The binder covered a surface of a nucleotidyltransferase from the Terrabacteria group where a helix lined with leucine and aromatic side chains ran beside a β-strand, with acidic residues around the edges. The starting design was a helical minibinder of 80 residues.

Target sequence: MLRDIAVGDRPLARGRLIAEIRAFLRRTGATEAILFGSYARGEARTWSDVDLIVISPRFQNLRFLDRLPALYDAWSILRPYPELLAYTPEEFEEARKQLGIERVAYREGIRITVDQPEAT

Starting binder: SLKLSPRVVELAKELIRIVEGIDQAPDPKAAYLESFRLGREAKRELPPTPPSAVANIISKVAGVLKKYLEKLKKIVEASE

Folding the sequences together gives this model.
């Protein structure tokens, strides 16, 4: 069941998106996420997808594609919709050593954890 | 009606092929990233006020949610 919380044709405010991502991490039991791409840069448009790396030791016994269905099923808002990459911490540490989106996300992304203080 | 442009139909068919074959892809992560590229391109080709259901179905298929494949196929068939 997807909620539509965006206002008109505007992209979802980044602070609200981060709160939704934190709730998503709680629902999935993942430990952290890295928000990158247009939402992290403040350049999102109405139909921009969310670029999100999800990091959890819980993926250790799952092949890459097998990690995705449960994560997508836990996403709760209609828009933006996520483009997910799912790594164990060890896999992400190795992936960020290569030139590519993982290194960019590591250097320029917004790290989100479930233990961050409640915003007021 | 849900009549898609010929360009969107072409992109949607290519997306369907990648997702249907993704378990046998030699590089599943690369195929997965290509599905996102196709999905974004297809959504950019939708009319300015697209039915939100079509955009969401494209996004879900691009995320390899195979239960949405039949919905996308029906939309494509209705447009041919």
């Amino acid at each position: 069941m997807l909620r539509d919380i965006a206002v008109g044709d505007r992209p979802l405010a980044r602070g609200r998106l981060i709160a939704e991502i934190r709730a998503f991490l709680r629902r999935t039991g993942a430990t952290e996420a890295i928000l990158f791409g247009s939402y992290a840069r403040g350049e999102a448009r109405t139909w921009s997808d969310v670029d999100l790396i999800v990091i959890s030791p819980r993926f250790q016994n799952l092949r890459f594609l097998d990690r995705l269905p449960a994560l997508y099923d836990a996403w709760s808002i209609l828009r933006p919709y996520p483009e997910l990459l799912a790594y164990t911490p060890e896999e992400f540490e190795e992936a960020r050593k290569q030139l590519g989106i993982e290194r960019v996300a590591y250097r320029e992304g917004i790290r989100i954890t479930v233990d961050q203080p409640e915003a007021t | 009606s849900l009549k898609l442009s010929p360009r969107v139909v072409e992109l949607a068919k290519e997306l369907i092929r990648i997702v249907e074959g993704i378990d046998q892809a030699p590089d599943p992560k690369a195929a997965y990233l290509e599905s996102f590229r196709l999905g974004r391109e297809a959504k950019r080709e939708l009319p300015p006020t697209p039915p939100s259901a079509v955009a969401n179905i494209i996004s879900k298929v691009a995320g390899v949610l195979k239960k949405y494949l039949e919905k996308l196929k029906k939309i494509v068939e209705a447009s041919e």

All structures were computed, and each outcome came from comparing modelled interfaces, so nothing here was measured.

## Step 1: I22P+K29R+R40Y

In the starting binder, Ile22 lay against target Leu65, and Arg40 formed a salt bridge with target Glu83. Binder Lys29 rested on the target's Phe64, hydrogen-bonded to its Tyr87 and paired with its Glu102. Swapping all three brought a large predicted loss, and the binder could no longer be placed reliably. Proline probably disrupted helix 1, and tyrosine could not replace the charge of Arg40.

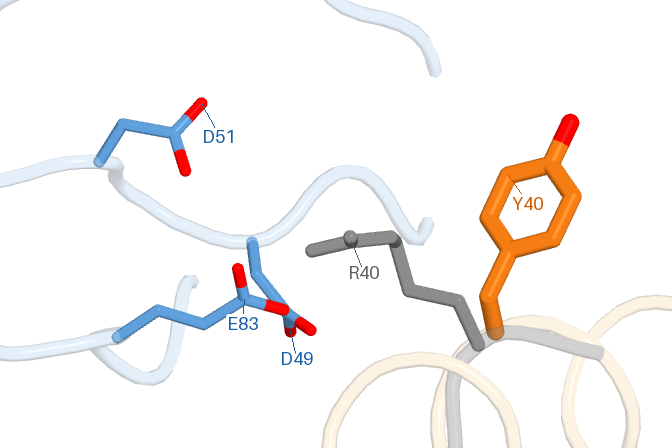
R40Y overlaid on the earlier pose near target Asp49, Asp51 and Glu83, with the old side chain gray, the new one orange and target residues blue. The close-ups each come from a single predicted structure, whose polar contacts are dashed; the text counts only contacts that most of the models share.

## Step 2: P28Y+K29D+F36Y

Binder Pro28 touched target Leu65, Lys29 paired with target Glu102, and Phe36 leaned on target Glu83. The modelled interface deteriorated sharply, leaving no dependable pose. Aspartate would have set a negative charge near Glu102, a plausible cause, though the two tyrosines may have contributed.

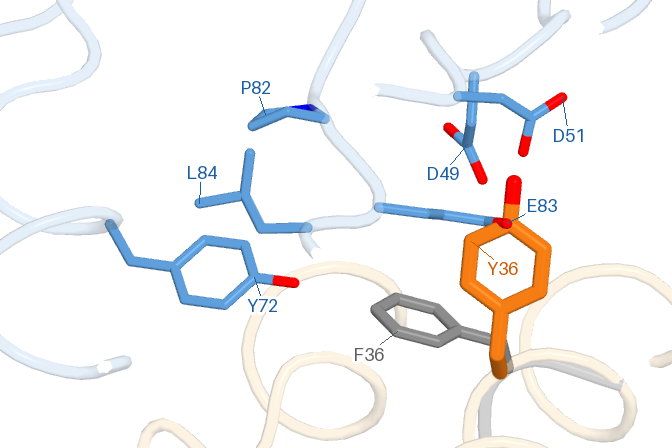
F36Y overlaid on the earlier pose near target Tyr72, Glu83 and Leu84.

## Step 3: D23A+K43Q+L65Y

Binder Asp23 only grazed target Leu65, and Lys43 made a salt bridge with target Asp49. The binder's own Leu65, in a loop, lay against target Tyr72. The result was a large predicted loss. Binder Tyr65 still met Tyr72, but Ala23 made no lasting contact and Gln43 merely brushed target Trp47 and Asp49. The binder shifted, and its Tyr32 came away from target Leu85. The missing salt bridge or the bulkier loop residue could have been responsible.

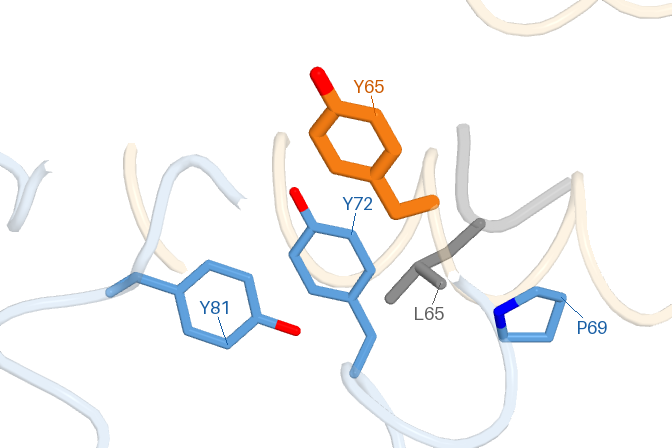
L65Y beside target Pro69, Tyr72 and Tyr81.

## Step 4: I22E+K29E+Y32Q

Binder Ile22 and Lys29 covered target Leu65 and Phe64, respectively. Binder Tyr32 nestled among the target's Phe64, Leu65, Leu68, Leu84 and Leu85, hydrogen-bonding to its Tyr72 and to the backbone of Leu84. With these swaps the modelled interface became far worse, and no trustworthy pose emerged. Polar side chains presumably suited this greasy patch poorly, and Glu29 would also have repelled target Glu102.

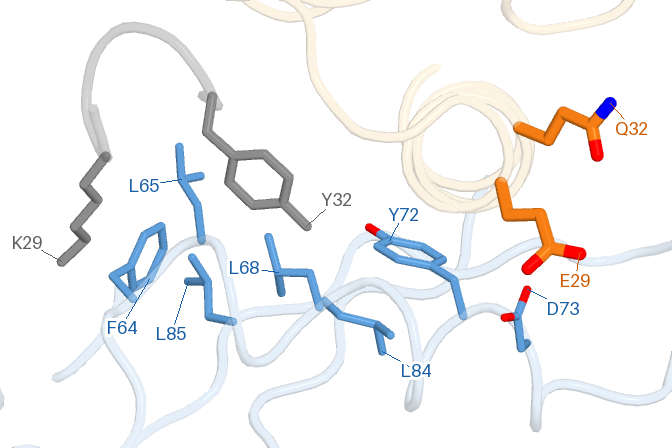
Y32Q and K29E overlaid on the earlier pose near target Phe64, Leu65, Leu68, Tyr72 and Leu84.

## Step 5: I22Q+Y32A+F36Y

Binder Ile22 and Tyr32 shared the patch around target Leu65, while Phe36 sat against target Glu83. A large predicted loss followed, with the binder's position uncertain. Alanine removed both the ring and the hydroxyl of Tyr32, which probably emptied the middle of the interface, although that swap was not tested alone.

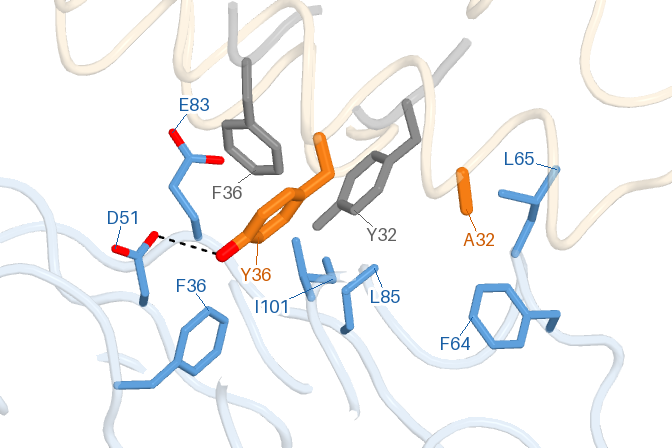
Y32A and F36Y, with the target's Phe64, Leu65, Glu83 and Leu85.

## Step 6: D23T+F36Y+K60L

Binder Asp23 was at the fringe of target Leu65, Phe36 touched target Glu83, and Lys60 lay along target Tyr81. The modelled interface deteriorated severely and gave no reliable pose. Every variant carrying F36Y had failed this way, suggesting that the added hydroxyl fitted badly by the target's strand, but other swaps always accompanied it.

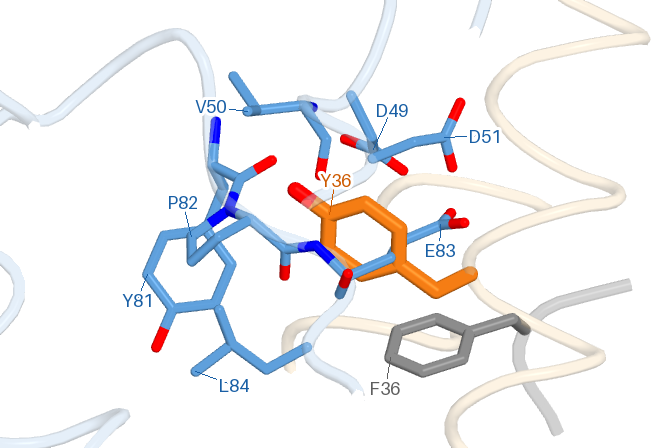
F36Y overlaid on the earlier pose near target Asp51, Tyr81, Glu83 and Leu84.

## Step 7: P50E+I57M+L65N

Binder Pro50, in a loop, and Ile57, in helix 3, had no regular contact with the target, while binder Leu65 touched target Tyr72. This combination produced a predicted gain and became the best design so far. Glu50 and Met57 stayed off the target, and Asn65 left Tyr72 and only skimmed target Tyr81. These contacts did not explain the gain. Asparagine may have suited the loop's shape, or methionine the binder's own packing.

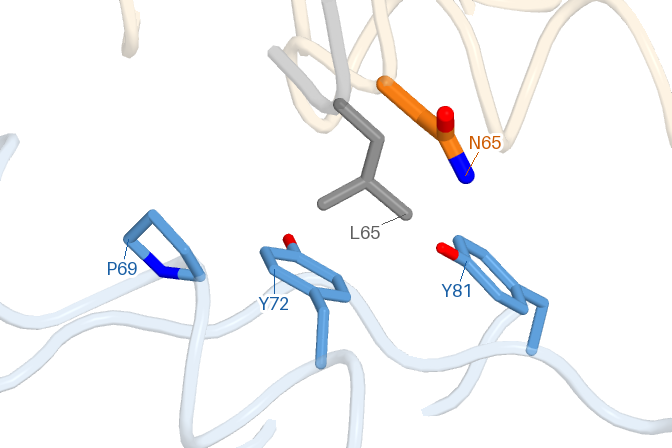
L65N beside target Pro69, Tyr72 and Tyr81.

## Step 8: P48G+N56V+G63W

Binder Pro48 was clear of the target, Asn56 lightly touched target Leu78 and Tyr81, and Gly63 just reached target Tyr72. The modelled interface deteriorated. Trp63 did settle against the target's Leu68, Pro69 and Tyr72 and hydrogen-bond to its Tyr81. However, Val56 only grazed Leu78, and binder Ser59 lost a hydrogen bond to target Asp49. The new contacts may have come at the cost of crowding, or Gly48 may have loosened its loop.

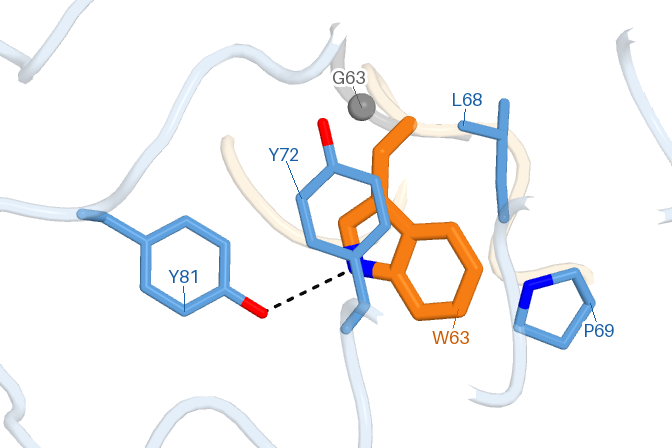
G63W among target Leu68, Pro69, Tyr72 and Tyr81.

## Step 9: F36L

Phe36, in the binder's helix 2, rested on target Glu83. This single swap gave a predicted gain and was carried forward. Leu36 kept the contact, and binder Arg40 now lay against Glu83 as well as pairing with its charge. Binder Tyr32 lost touch with target Leu85, and Ser59 lost its hydrogen bond to target Asp49. The smaller, more flexible side chain probably let helix 2 sit more comfortably against the strand.

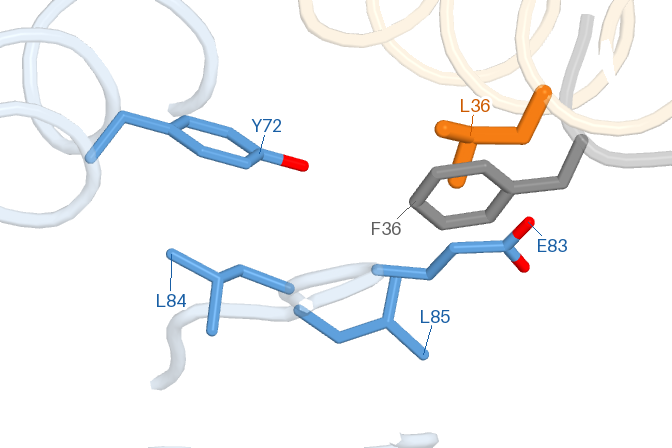
F36L near target Tyr72, Glu83, Leu84 and Leu85.

## Step 10: V54I+N56L+K74R

Binder Asn56 made only glancing contact with target Leu78, and neither Val54 nor Lys74 engaged the target. The modelled interface improved, making this the best design so far. Leu56 fitted against the target's Leu2, Leu78 and Tyr81, while Ile54 and Arg74 remained outside the interface. Leucine likely covered a nonpolar patch that asparagine and the shorter valine had hardly reached, though its effect was not isolated.

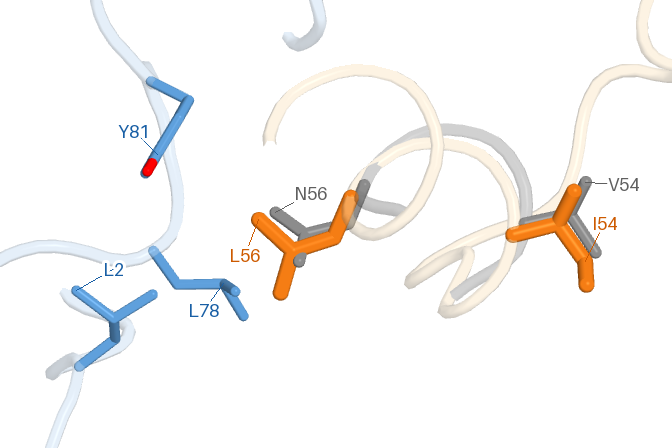
N56L and V54I, with target Leu2, Leu78 and Tyr81.

## Step 11: P28K+K66R+K67E

Binder Pro28 touched target Leu65, whereas Lys66 and Lys67, in helix 4, had no steady partner on the target. The modelled interface was essentially unchanged, and the swaps were not kept. Lys28 still touched Leu65, presumably through the nonpolar part of its side chain, and Arg66 and Glu67 stayed out of contact.

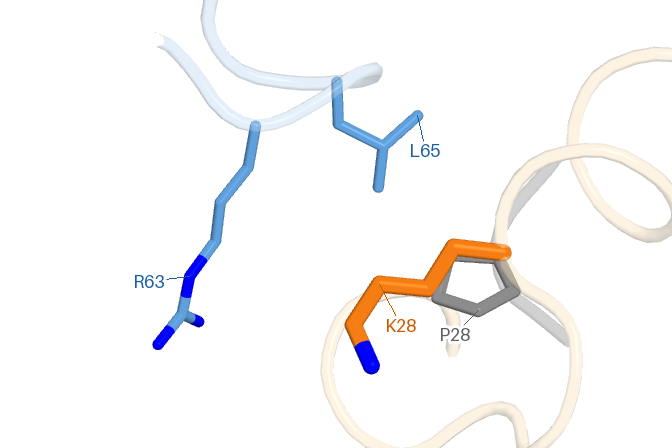
P28K near target Arg63 and Leu65.

## Step 12: P28K+S35V+G39A

Of these helix 2 residues, only Pro28 met the target, at its Leu65. The outcome was a predicted loss. Lys28 preserved that contact, and neither Val35 nor Ala39 gained one, so the contacts offered no explanation. Since P28K had been tolerated in step 11, suspicion fell on the other swaps, which might have disturbed the binder's internal packing.

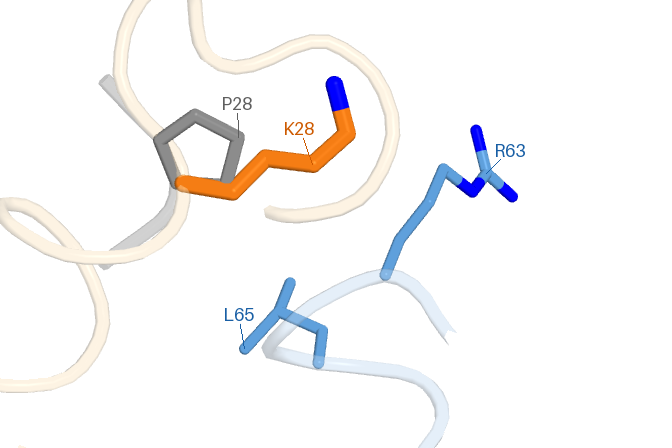
P28K beside target Arg63 and Leu65.

## Step 13: R40H+E50I+K60Y

Binder Arg40 lay against target Glu83 and paired with its charge, Glu50 was off the interface, and Lys60 rested on target Tyr81. The modelled interface got worse. Tyr60 stayed on Tyr81, and binder Ile50 and Ala55 picked up target Trp47, but His40 fell out of contact. Binder Lys29 also lost its salt bridge to target Glu102, and Leu56 left target Leu2 and Tyr81. Short and mostly uncharged, histidine was probably a poor substitute for arginine.

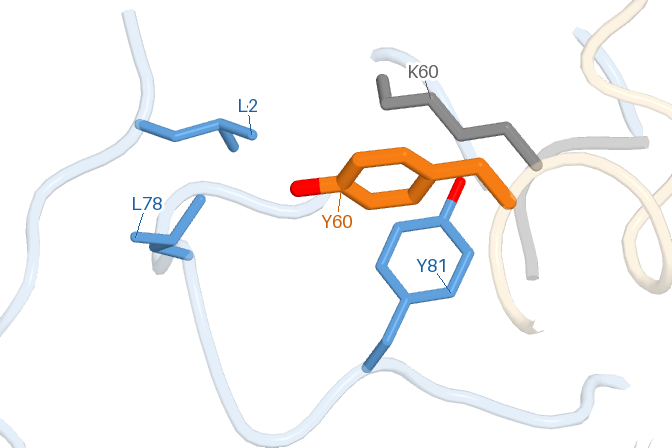
K60Y near target Leu2, Leu78 and Tyr81.

## Step 14: L33A+E50H+L56Y

Binder Leu33 brushed target Leu85, Glu50 had no partner on the target, and Leu56 covered target Leu2, Leu78 and Tyr81. The predicted loss was large. Tyr56 reached the same patch, while Ala33 and His50 made no lasting contact. The binder moved, and its Lys29 lost both its packing against target Tyr87 and its salt bridge to Glu102. The larger ring may have levered the binder aside, or alanine may have left helix 2 poorly supported.

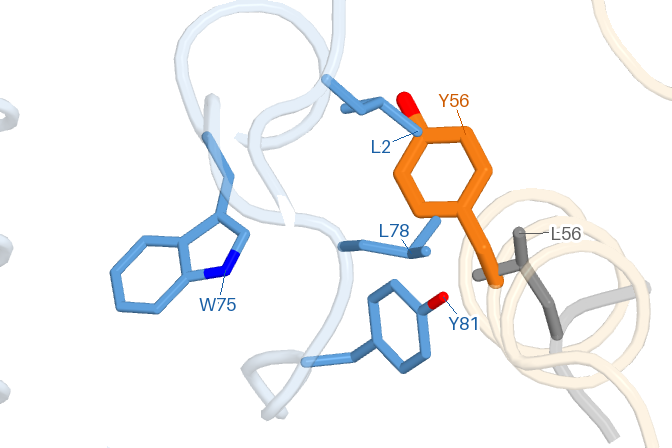
L56Y among target Leu2, Trp75, Leu78 and Tyr81.

## Step 15: G39A

Gly39, in the binder's helix 2, did not engage the target. Replacing it made no appreciable difference to the modelled interface, and the swap was set aside. Ala39 did not reach the target either. This left S35V, alone or in combination, as the likelier source of the loss in step 12.

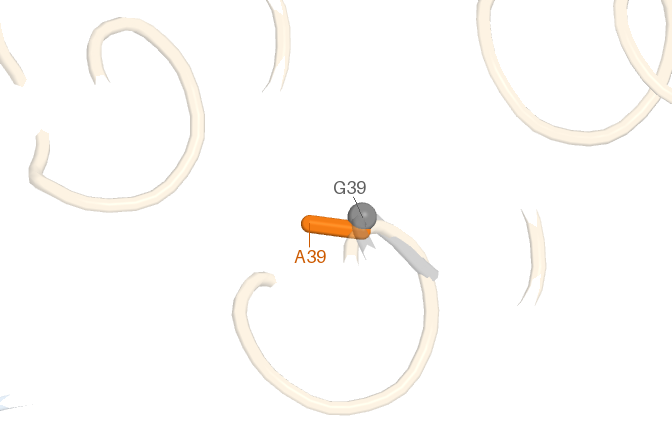
G39A, with no target residue near enough to be drawn.

## Step 16: L33F+L36I+R40K

Binder Leu33 skimmed target Leu85, while Leu36 and Arg40 both met target Glu83. Together the swaps led to a predicted loss. Phe33 pressed against Leu85, Ile36 stayed on Glu83, Lys40 paired with target Asp51 and Glu83, and binder Lys43 also bridged to Glu83. Yet binder Lys29 lost its salt bridge to target Glu102, and Leu56 left target Leu2. Extra contacts in the middle apparently did not make up for losses at the two ends.

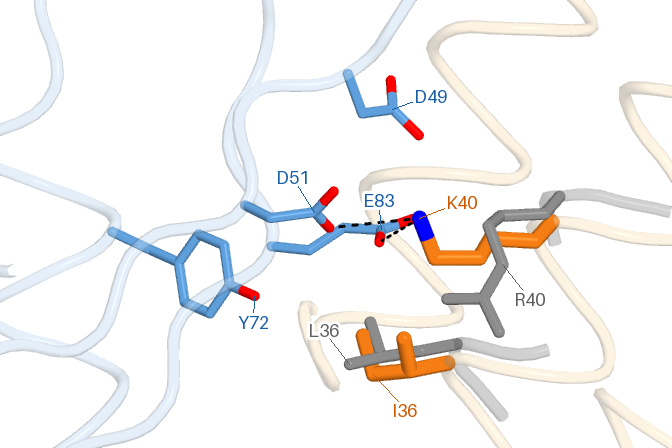
R40K and L36I near target Asp49, Asp51, Tyr72 and Glu83.

## Step 17: I22V+L36E+K43S

Binder Ile22 touched target Leu65, Leu36 touched target Glu83, and Lys43 paired with target Asp49. The modelled interface deteriorated greatly. Val22 held its contact, but Ser43 made none. Glu36 hydrogen-bonded to target Tyr72 while sitting close to the negative charge of Glu83. Adding an acid and removing a base probably both worked against binding to this acidic stretch.

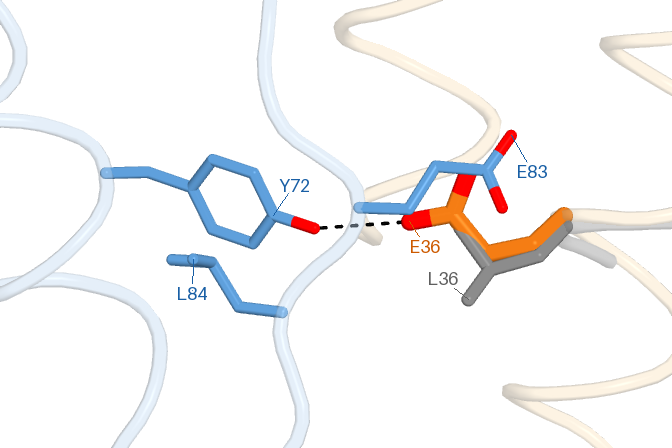
L36E near target Tyr72, Glu83 and Leu84.

## Step 18: I22W+P28M+Y32M

Binder Ile22 and Pro28 flanked target Leu65. Binder Tyr32 lay on the target's Phe64, Leu65 and Leu68, with hydrogen bonds to its Tyr72 and Leu84 backbone. A large predicted loss resulted. Trp22 and Met28 still met Leu65, and Met28 also reached target Arg63, but binder Leu56 slipped off target Leu78. Met32 kept the nonpolar contacts without the hydrogen bonds, suggesting that hydrophobic bulk alone was not enough there.

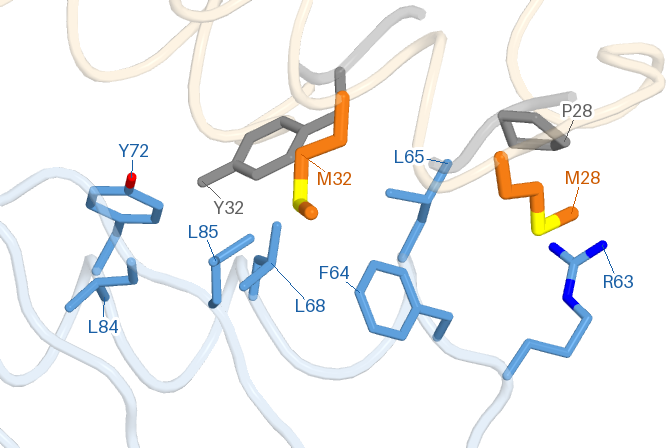
Y32M and P28M near target Arg63, Phe64, Leu65, Leu68, Tyr72 and Leu84.

## Step 19: K60P

Lys60, in the binder's helix 3, lay along target Tyr81. This swap alone caused a large predicted loss. Pro60 still touched Tyr81, and binder Tyr32, Ala55 and Ser59 gained contacts with target Tyr72, Trp47 and Asp49, respectively. However, binder Lys29 lost its packing on target Tyr87 and its bridge to Glu102, and Leu56 left target Leu2. Proline lacks the backbone NH that a helix needs, so it probably distorted helix 3.

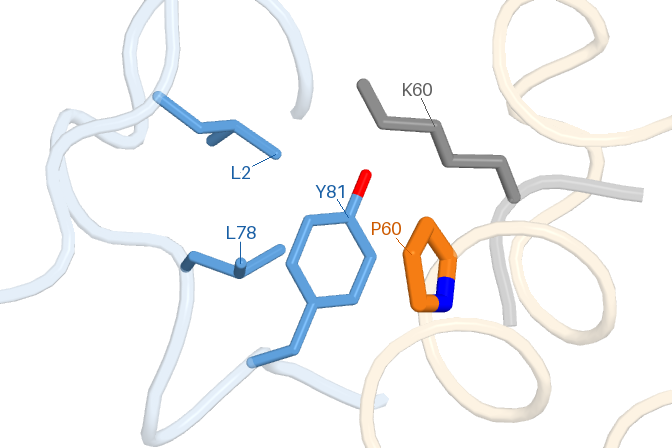
K60P near target Leu2, Leu78 and Tyr81.

## What the target wants

The best design overall came from step 10 and carried F36L+P50E+V54I+N56L+I57M+L65N+K74R. Its modelled interface was confidently placed and far better than that of the start.

Final binder: SLKLSPRVVELAKELIRIVEGIDQAPDPKAAYLESLRLGREAKRELPPTEPSAIALMISKVAGVNKKYLEKLKRIVEASE

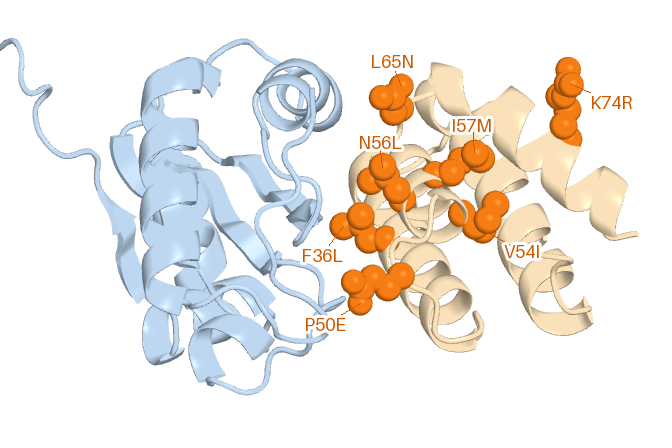
The final complex, with the target pale blue, the binder pale orange and the side chains that differ from the start as orange spheres.

The predictions favored a binder anchored by helix 2. Its Tyr32 supplied a ring for target Phe64, Leu65 and Leu68 and hydrogen bonds to target Tyr72 and the Leu84 backbone, while binder Ile22 and Pro28 added nonpolar cover for target Leu65. Long, positive side chains suited the acidic residues: binder Lys29 for target Glu102 (also reaching Phe64 and Tyr87), Arg40 for Glu83 and Lys43 for Asp49. Leucine was preferred at binder position 36, against target Glu83, and at 56, against target Leu2, Leu78 and Tyr81. Binder Ser59 and Lys60 completed the cover of Tyr81.

The predictions argued against proline within the contacting helices, acids at binder positions 29 and 36, tyrosine at 36 or 56, and giving up Tyr32 or the salt bridges. Most of that evidence came from combined swaps, with only F36L, G39A and K60P tested alone. Added contacts were no guarantee of a predicted gain, especially when existing ones at binder Lys29 or Leu56 were lost.